Reading mutations in a minibinder against a HIT domain-containing protein

How does a small helical protein grip a surface that mixes greasy side chains with exposed backbone and charged lysines? It has to cover the nonpolar parts without leaving polar groups buried and unpartnered. That is the problem posed by this site on a HIT domain-containing protein. Every structure and binding outcome here is a computer prediction, and none is a measurement.

Target sequence: MSKPGATAEANRQDPKDTIFAKIVAGQIPCKKVYEDDLCLVFDDIAPCAPVHCLIIPKKPIGGVSDLDGEEHKKILGHMMVTIPKVAEIKGIDGYRLVINEGVHGCQSVRWLHIHIIGGKQLSWPPGCNV

Starting binder, 94 residues: SNMVKGFKALLEKMDGLTAKESIDEIVRIARAFGENEIADTLEEIKKLVTPENERDSSYLLRQMAVFLKEDTEEGKKSAKKSADFLLKELEAQQ

Computed backbone of the complex, before any changes:
Amino acid sequence: MSKPGATAEANRQDPKDTIFAKIVAGQIPCKKVYEDDLCLVFDDIAPCAPVHCLIIPKKPIGGVSDLDGEEHKKILGHMMVTIPKVAEIKGIDGYRLVINEGVHGCQSVRWLHIHIIGGKQLSWPPGCNV
Amino acid sequence: SNMVKGFKALLEKMDGLTAKESIDEIVRIARAFGENEIADTLEEIKKLVTPENERDSSYLLRQMAVFLKEDTEEGKKSAKKSADFLLKELEAQQ
Repeated sequence: MSKPGATAEANRQDPKDTIFAKIVAGQIPCKKVYEDDLCLVFDDIAPCAPVHCLIIPKKPIGGVSDLDGEEHKKILGHMMVTIPKVAEIKGIDGYRLVINEGVHGCQSVRWLHIHIIGGKQLSWPPGCNV
Repeated sequence: SNMVKGFKALLEKMDGLTAKESIDEIVRIARAFGENEIADTLEEIKKLVTPENERDSSYLLRQMAVFLKEDTEEGKKSAKKSADFLLKELEAQQ
């Protein structure tokens, strides 16, 4: 395990109590890249590549395992089609999308977020060291 | 600038620091460059750090260092906003 914050306790946190909930609420700042009614995109504070940002929903969704129903389909579909716009804003060609789920997936904040990683030639195979 | 270099070096090693150690480093750099208000706030925060709030404190401390590294008025305002939020949150946990 290479992410110390990805604990069972972190993954049991109510999404509304997370740091990302506070960012969405405007209570703490972020390095904003894009925002609309459904989602927010901001730079990761510990980037692993020249471009590393996060796209998150504005509604509290804890992770992939909490996705349910037509509202969540609309939000996630919107987030996916927004990613090419983020790539244009960041000036990157090609990128990797990562969603960490739960403790074994190294999720450290229980608010659904998709990592957008690029700005360099990424390593093969896909994913991080195992 | 020397403030930029200071925070750049700090960010490269922050994963190996506790929240209290991170506070000490941010305060040292901030005071060296006259950012005393955020340094004072961080000293109050340090008194309130516990194992239970270590993870969220560490996130906000790294965010502060990222904003301070910019060495701009906007970055300093953002770092201060994060520090004020963290202090308020930790005080509410008393």

The binder starts out using its fourth and fifth helices. The fourth lies across target Ile19 and Phe20, in a helix, and the loop residues Ile45 and Ala46. Both binder helices meet the target loop running from Gly26 to Lys31. Each mutant is made from the incumbent, the best design so far, and is compared with it. All mutations are in the binder.

Q: Does Y59F leave predicted binding better or worse than the incumbent's?

A: Worse. In the fourth helix, Phe59 rests against target Ile19, Phe20 and Ile45 just as Tyr59 does. The missing hydroxyl apparently matters, but the contacts do not show why.

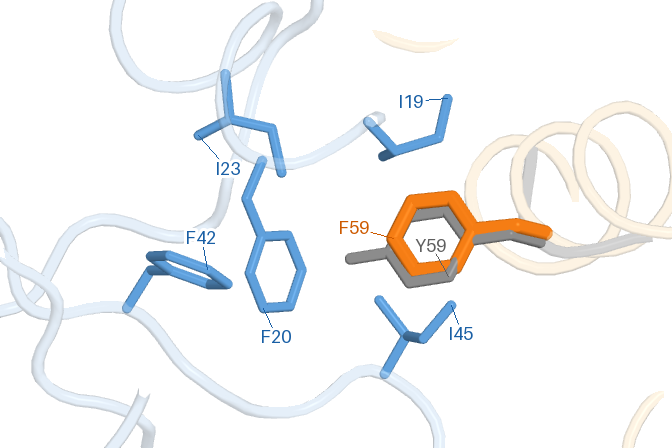
Y59F beside target Ile19, Phe20 and Ile45, with the old side chain gray, the new one orange and target residues blue. Throughout, dashed lines are the polar contacts of just the one model drawn; the text goes by what most predictions agree on, which may be fewer bonds.

Q: Would Q63R/F67K/E70F be expected to bind more weakly or more strongly?

A: Much more weakly, and no reliable bound arrangement emerges. In the incumbent, Gln63 hydrogen-bonds to the backbone of target Pro29, Phe67 covers target Pro29, Cys30 and Lys31, and Glu70 forms a salt bridge with that lysine. Removing the acid while adding positive charges nearby plausibly repels it, though no mutation can be singled out.

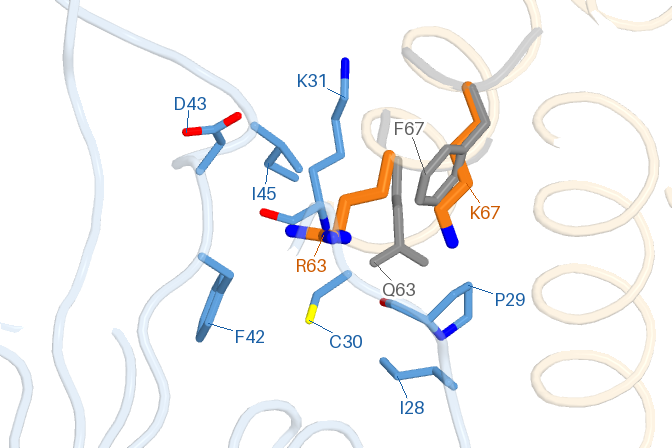
Q63R and F67K overlaid on the earlier design's pose, near target Pro29, Cys30 and Lys31.

Q: Following R55V/Y59M/L60V, how does modelled binding compare?

A: It is far worse, with the binder's placement uncertain. Binder Arg55 only grazes the target, but Tyr59 and Leu60 both press on target Ile19, and Leu60 also reaches target Ile28. Losing the ring and shortening the leucine may leave this hydrophobic patch poorly covered.

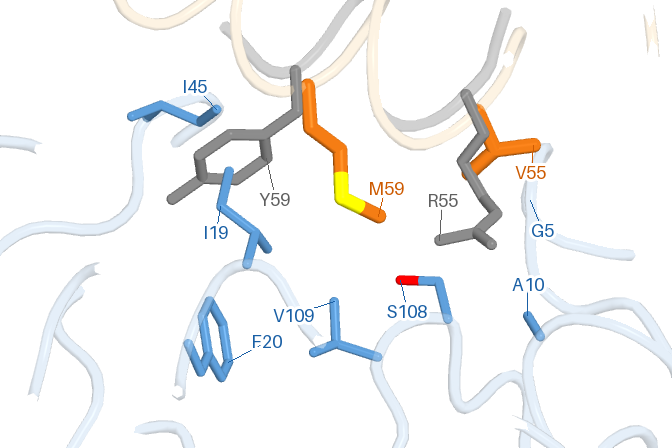
Y59M and R55V with target Gly5, Ile19, Phe20 and Ile45.

Q: Is F85L predicted to bind better or worse?

A: Far worse, and the model cannot settle on a complex. Phe85, in the binder's fifth helix, lies against target Lys22, Gln27 and Ile28. Leucine is also hydrophobic, so this lone mutation suggests that the site needs the breadth or flatness of a ring.

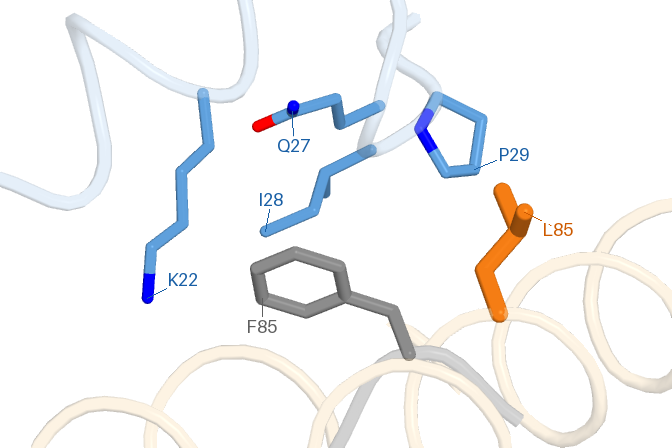
F85L with target Lys22, Gln27, Ile28 and Pro29.

Q: Would F67V/E70D/F85Y bind more weakly or more strongly in the model?

A: Much more weakly, without a dependable docking position. Valine offers less surface than Phe67 to target Pro29 through Lys31, aspartate has less reach than Glu70 toward that lysine, and tyrosine brings a hydroxyl to the ring beside target Ile28. Any of these could contribute.

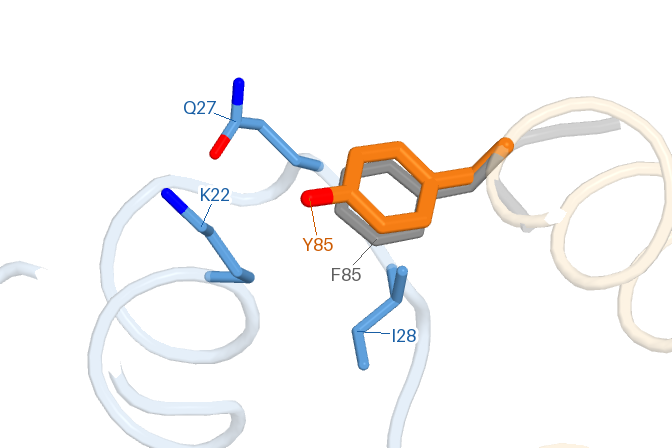
F85Y superimposed on the earlier design's pose, beside target Lys22, Gln27 and Ile28.

Q: After S82W, how does predicted binding compare with the incumbent's?

A: It is far worse, and no convincing complex forms. Ser82, in the fifth helix, only brushes target Pro29. A faint contact need not mean spare room: tryptophan probably crowds the target loop or the neighboring binder side chains.

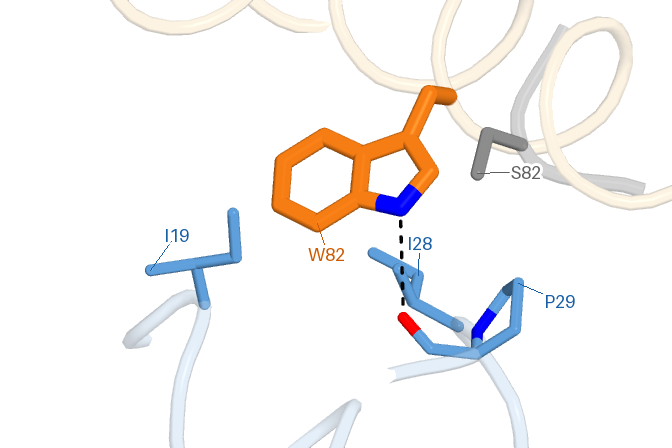
S82W near target Ile19, Ile28 and Pro29.

Q: Does Y59W/R62K/E70T make computed binding better or worse?

A: Worse. Trp59 keeps the tyrosine's contacts and adds target Ile23. However, Lys62 holds only target Ile45 where Arg62 also reaches Ala46, and Thr70 gives up the salt bridge to target Lys31. Those losses may outweigh the larger ring, whose own effect is unknown.

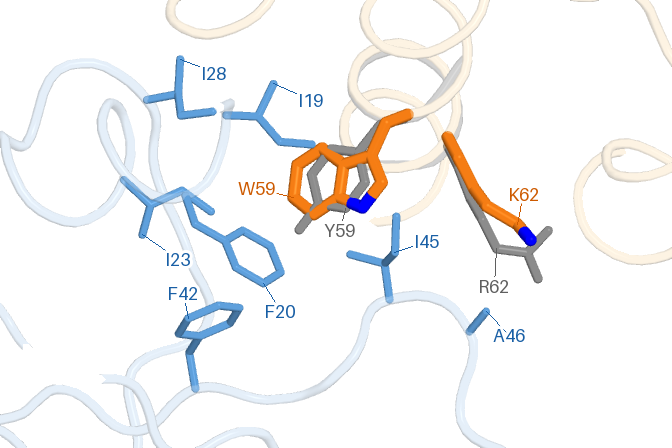
Y59W and R62K with target Ile19, Phe20, Ile23, Ile45 and Ala46.

Q: Should we expect Y59V/S82F/F85D to bind more weakly or more strongly?

A: Much more weakly, with no trustworthy binding geometry. The mutant strips the rings from target Ile19 and Ile28, puts an acid where Phe85 makes nonpolar contact, and adds bulk at position 82. The last echoes S82W, but the effects cannot be separated.

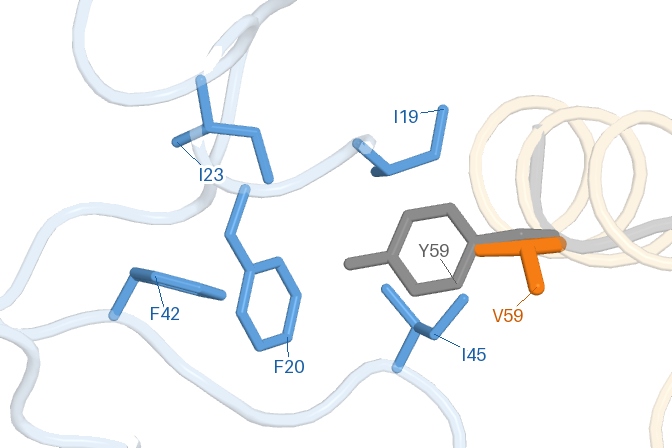
Y59V set onto the earlier design's pose, among target Ile19, Phe20 and Ile45.

Q: Following R55H/S78N/K81Q, how does the binder fare in predicted binding?

A: It binds better and becomes the incumbent. His55 settles against target Gly5, which Arg55 only skims, and Asn78 keeps the serine's contact with target Pro29. Gln81 retains the lysine's contact with that proline and its hydrogen bond to the target backbone at Gly26, and adds one at Gln27. An amide can both donate and accept hydrogen bonds, which suits exposed backbone, though the credit belongs to the set.

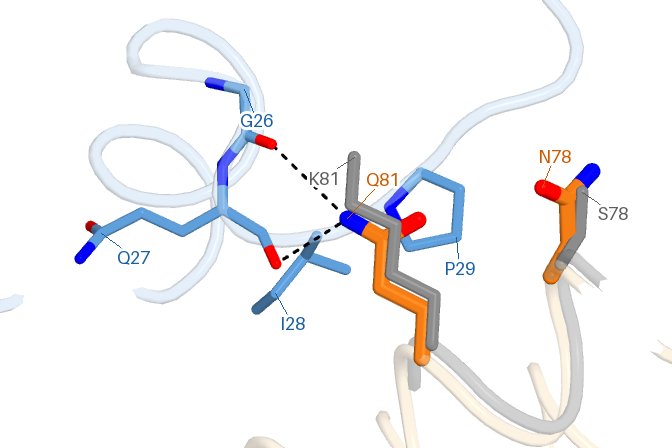
K81Q and S78N along target Gly26, Gln27, Ile28 and Pro29.

Q: Does F85S leave modelled binding better or worse than the new incumbent's?

A: Far worse. Ser85 loses target Lys22 and scarcely reaches Gln27 and Ile28. Elsewhere, binder Asp56 picks up target Ile19 and binder Gln63 picks up target Ile45, while binder Tyr59 loses the incumbent's contact with target Ile23. That reshuffling does not seem to replace the ring.

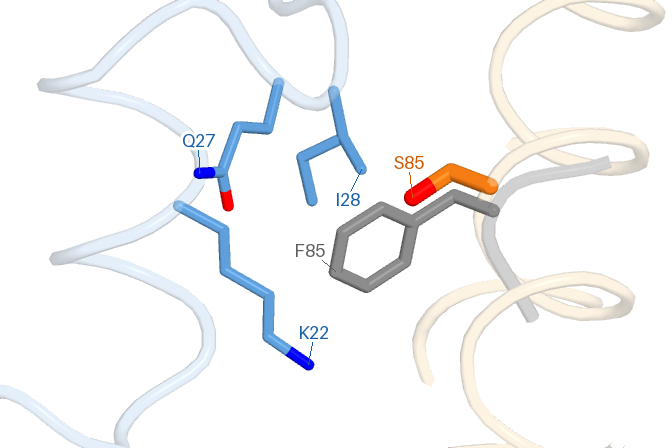
F85S facing target Lys22, Gln27 and Ile28.

Q: Would R62H/F67Y/F85L be predicted to bind more weakly or more strongly?

A: Much more weakly, and its position on the target is unresolved. Histidine is shorter than the Arg62 that spans target Ile45 and Ala46, and tyrosine adds a polar group to the ring by target Cys30. F85L alone is very damaging in the starting design, so this mutant says little about the other mutations.

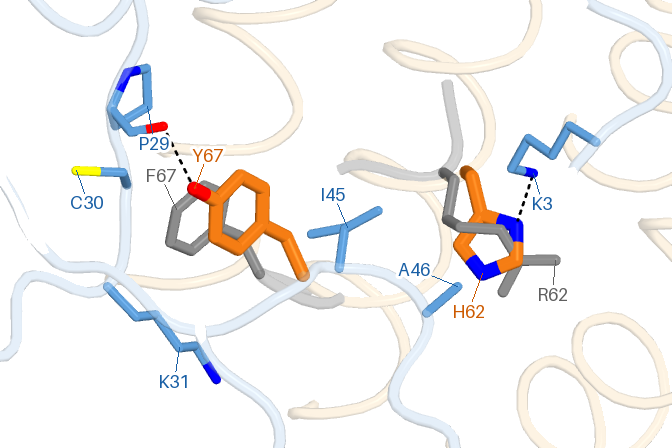
F67Y and R62H with target Pro29, Cys30, Lys31, Ile45 and Ala46.

Q: After Q63N, how does computed binding compare?

A: It is better, and the mutation is carried forward. Asn63 keeps the glutamine's hydrogen bond to the backbone of target Pro29, and binder Asp56 regains contact with target Ile19. The shorter amide may let the fourth helix sit more snugly while making the same bond.

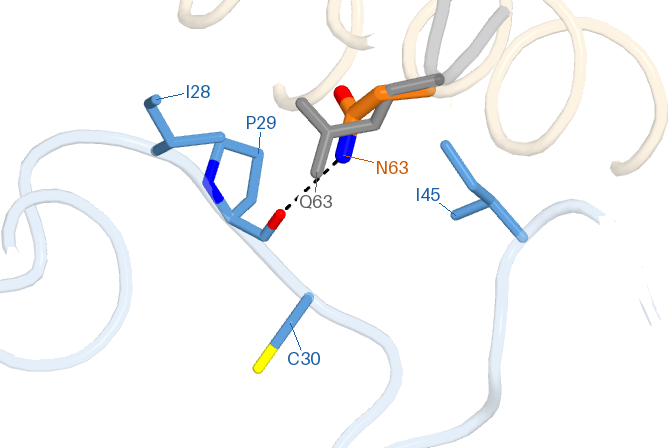
Q63N beside target Ile28, Pro29, Cys30 and Ile45.

Q: Is G6S/S57A/N78F expected to bind better or worse?

A: Worse. Binder positions 6 and 57 make no lasting target contact before or after, and Phe78 leans on target Pro29 as Asn78 does. The ring gains no new partner, and the contacts leave the decline unexplained.

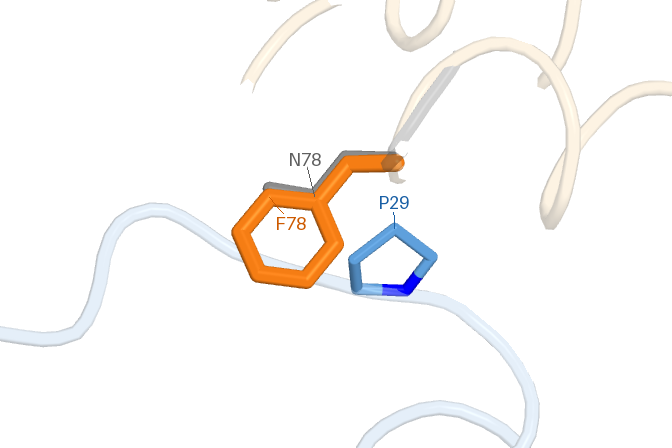
N78F next to target Pro29.

Q: Would N2S bind more weakly or more strongly in the model?

A: Probably neither; the two are roughly equal, and the incumbent stays. Position 2 is in the binder's first helix, where neither asparagine nor serine steadily engages the target.

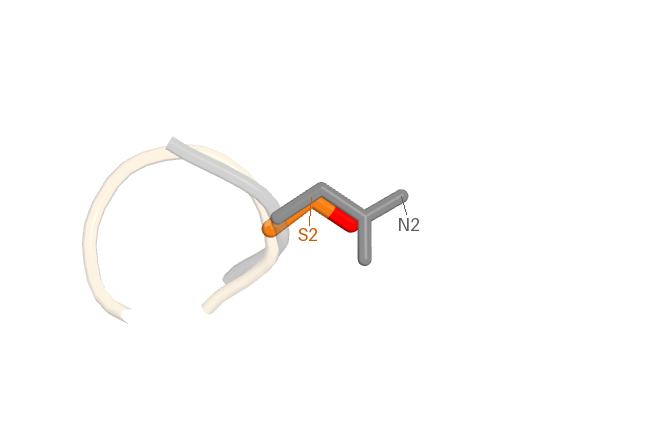
N2S, with no target residue close enough to draw.

Q: Following D56N/V66T/F85Y, how does predicted binding compare?

A: It is worse. Asn56 still meets target Ile19, and Tyr85 keeps all the phenylalanine's partners. Thr66 retains target Lys31 but loses the contact that Val66 makes with target Ile45. Trading a methyl for a hydroxyl beside an isoleucine is a plausible cost, although the other mutations may share in it.

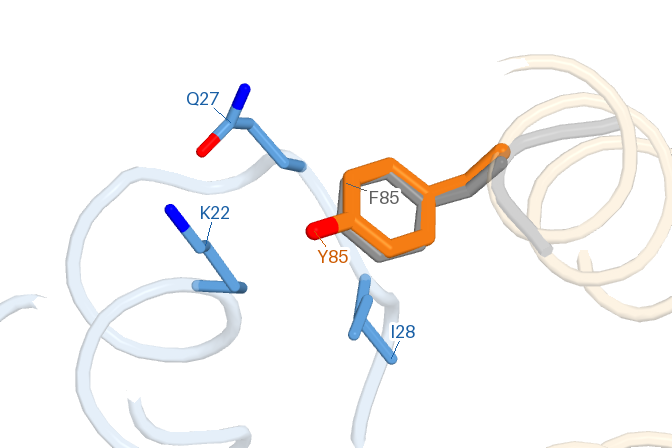
F85Y with target Lys22, Gln27 and Ile28.

Q: Does N63D make modelled binding better or worse?

A: Far worse. Asp63 loses the hydrogen bond to the backbone of target Pro29 and merely grazes target Ile28, Pro29 and Ile45. Proline's backbone offers only a carbonyl acceptor. Asparagine and glutamine can donate to it, whereas charged aspartate cannot, and its charge is probably unwelcome among these nonpolar neighbors.

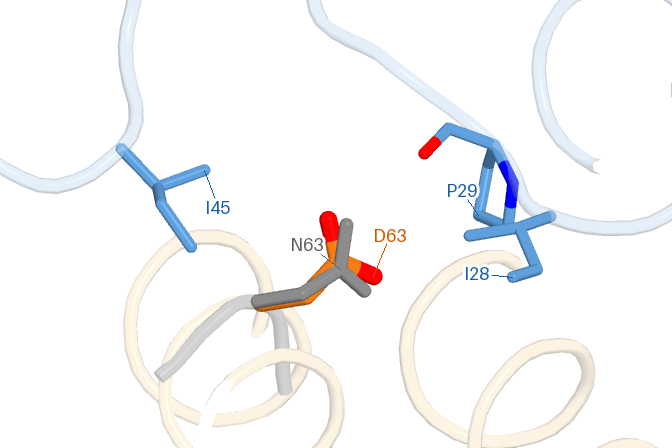
N63D near target Ile28, Pro29 and Ile45.

Q: Would N2S/F33N/K69E be expected to bind more weakly or more strongly?

A: More strongly, most likely, and it becomes the incumbent. These positions, in the binder's first, second and fourth helices, make no steady target contact before or after, so contacts do not explain the gain. N2S alone changes little, which points toward the other mutations, perhaps acting through the binder's fold or overall charge.

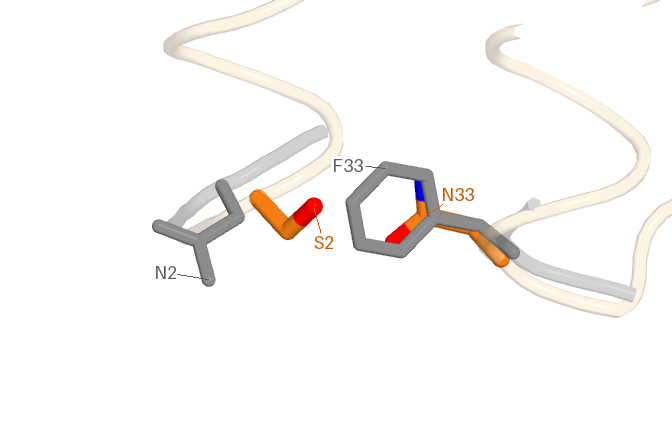
N2S and F33N, with no target residue near enough to show.

Q: After Y59M/N78R/S82D, how does the binder compare in computed binding?

A: It binds far worse, and no credible complex is found. Methionine replaces the ring that covers target Ile19, Phe20, Ile23 and Ile45, while positions 78 and 82 become charged beside target Pro29. Poorer packing and the cost of burying charge are both possible causes.

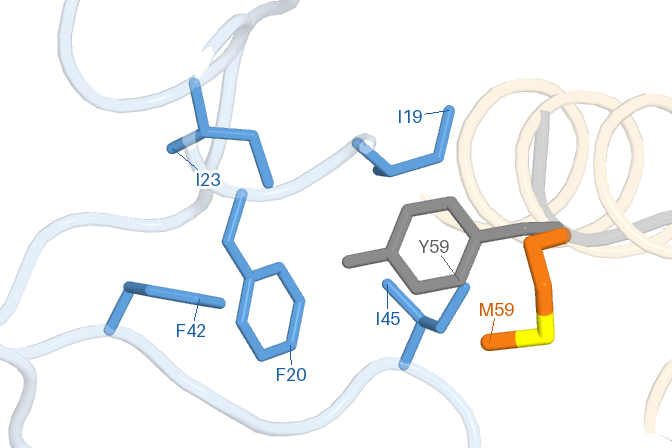
Y59M placed on the earlier design's pose, with target Ile19, Phe20, Ile23 and Ile45.

Q: Does S2N/G6S/H55R leave predicted binding better or worse?

A: Neither; it looks about equal, and the incumbent is kept. Binder positions 2 and 6 stay out of steady contact. His55 touches target Gly5 and Ser108, whereas Arg55 meets target Ala10 instead. This edge of the interface appears to accept either residue.

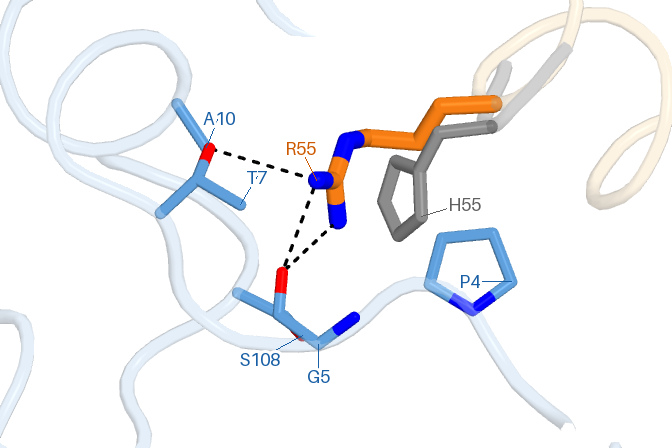
H55R with target Gly5, Ala10 and Ser108.

The best design overall carries N2S/F33N/R55H/Q63N/K69E/S78N/K81Q. It is predicted to bind far better than the starting binder, and its interface is modelled with confidence.

Final sequence: SSMVKGFKALLEKMDGLTAKESIDEIVRIARANGENEIADTLEEIKKLVTPENEHDSSYLLRNMAVFLEEDTEEGKKNAKQSADFLLKELEAQQ

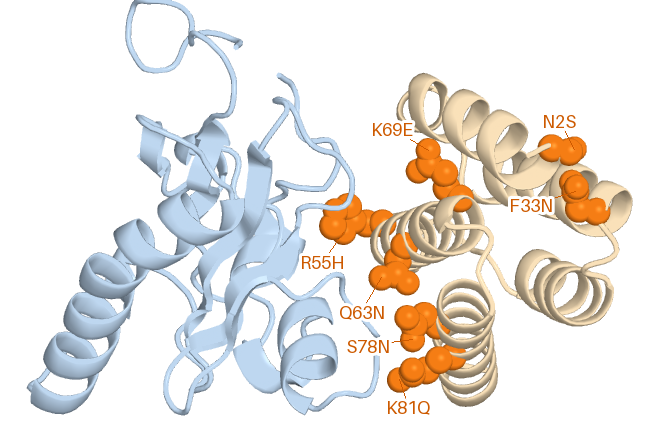
The whole final complex, with the target pale blue, the binder pale orange and side chains that differ from the start as orange spheres.

On this target, the predictions favor aromatic cover for the hydrophobic surface. Binder Phe85 belongs against target Lys22, Gln27 and Ile28, and binder Tyr59 against target Ile19, Phe20, Ile23 and Ile45. Single mutations support both choices, including the tyrosine's hydroxyl. Binder Leu60, Val66 and Phe67 extend the nonpolar contact, Arg62 lies over target Ile45 and Ala46, and Glu70 pairs with target Lys31. These look worth keeping, though they are changed only in combinations.

Along the target's exposed loop backbone, the predictions favor neutral amides. Binder Asn63, donating to target Pro29, is the clearest case. Gln81, bonding to target Gly26 and Gln27, and Asn78 beside the proline are supported as part of a set. Binder position 82 seems best kept small, while position 55 allows some choice. What the predictions disfavor most clearly is losing the ring at 85, adding bulk at 82 or putting an acid at 63.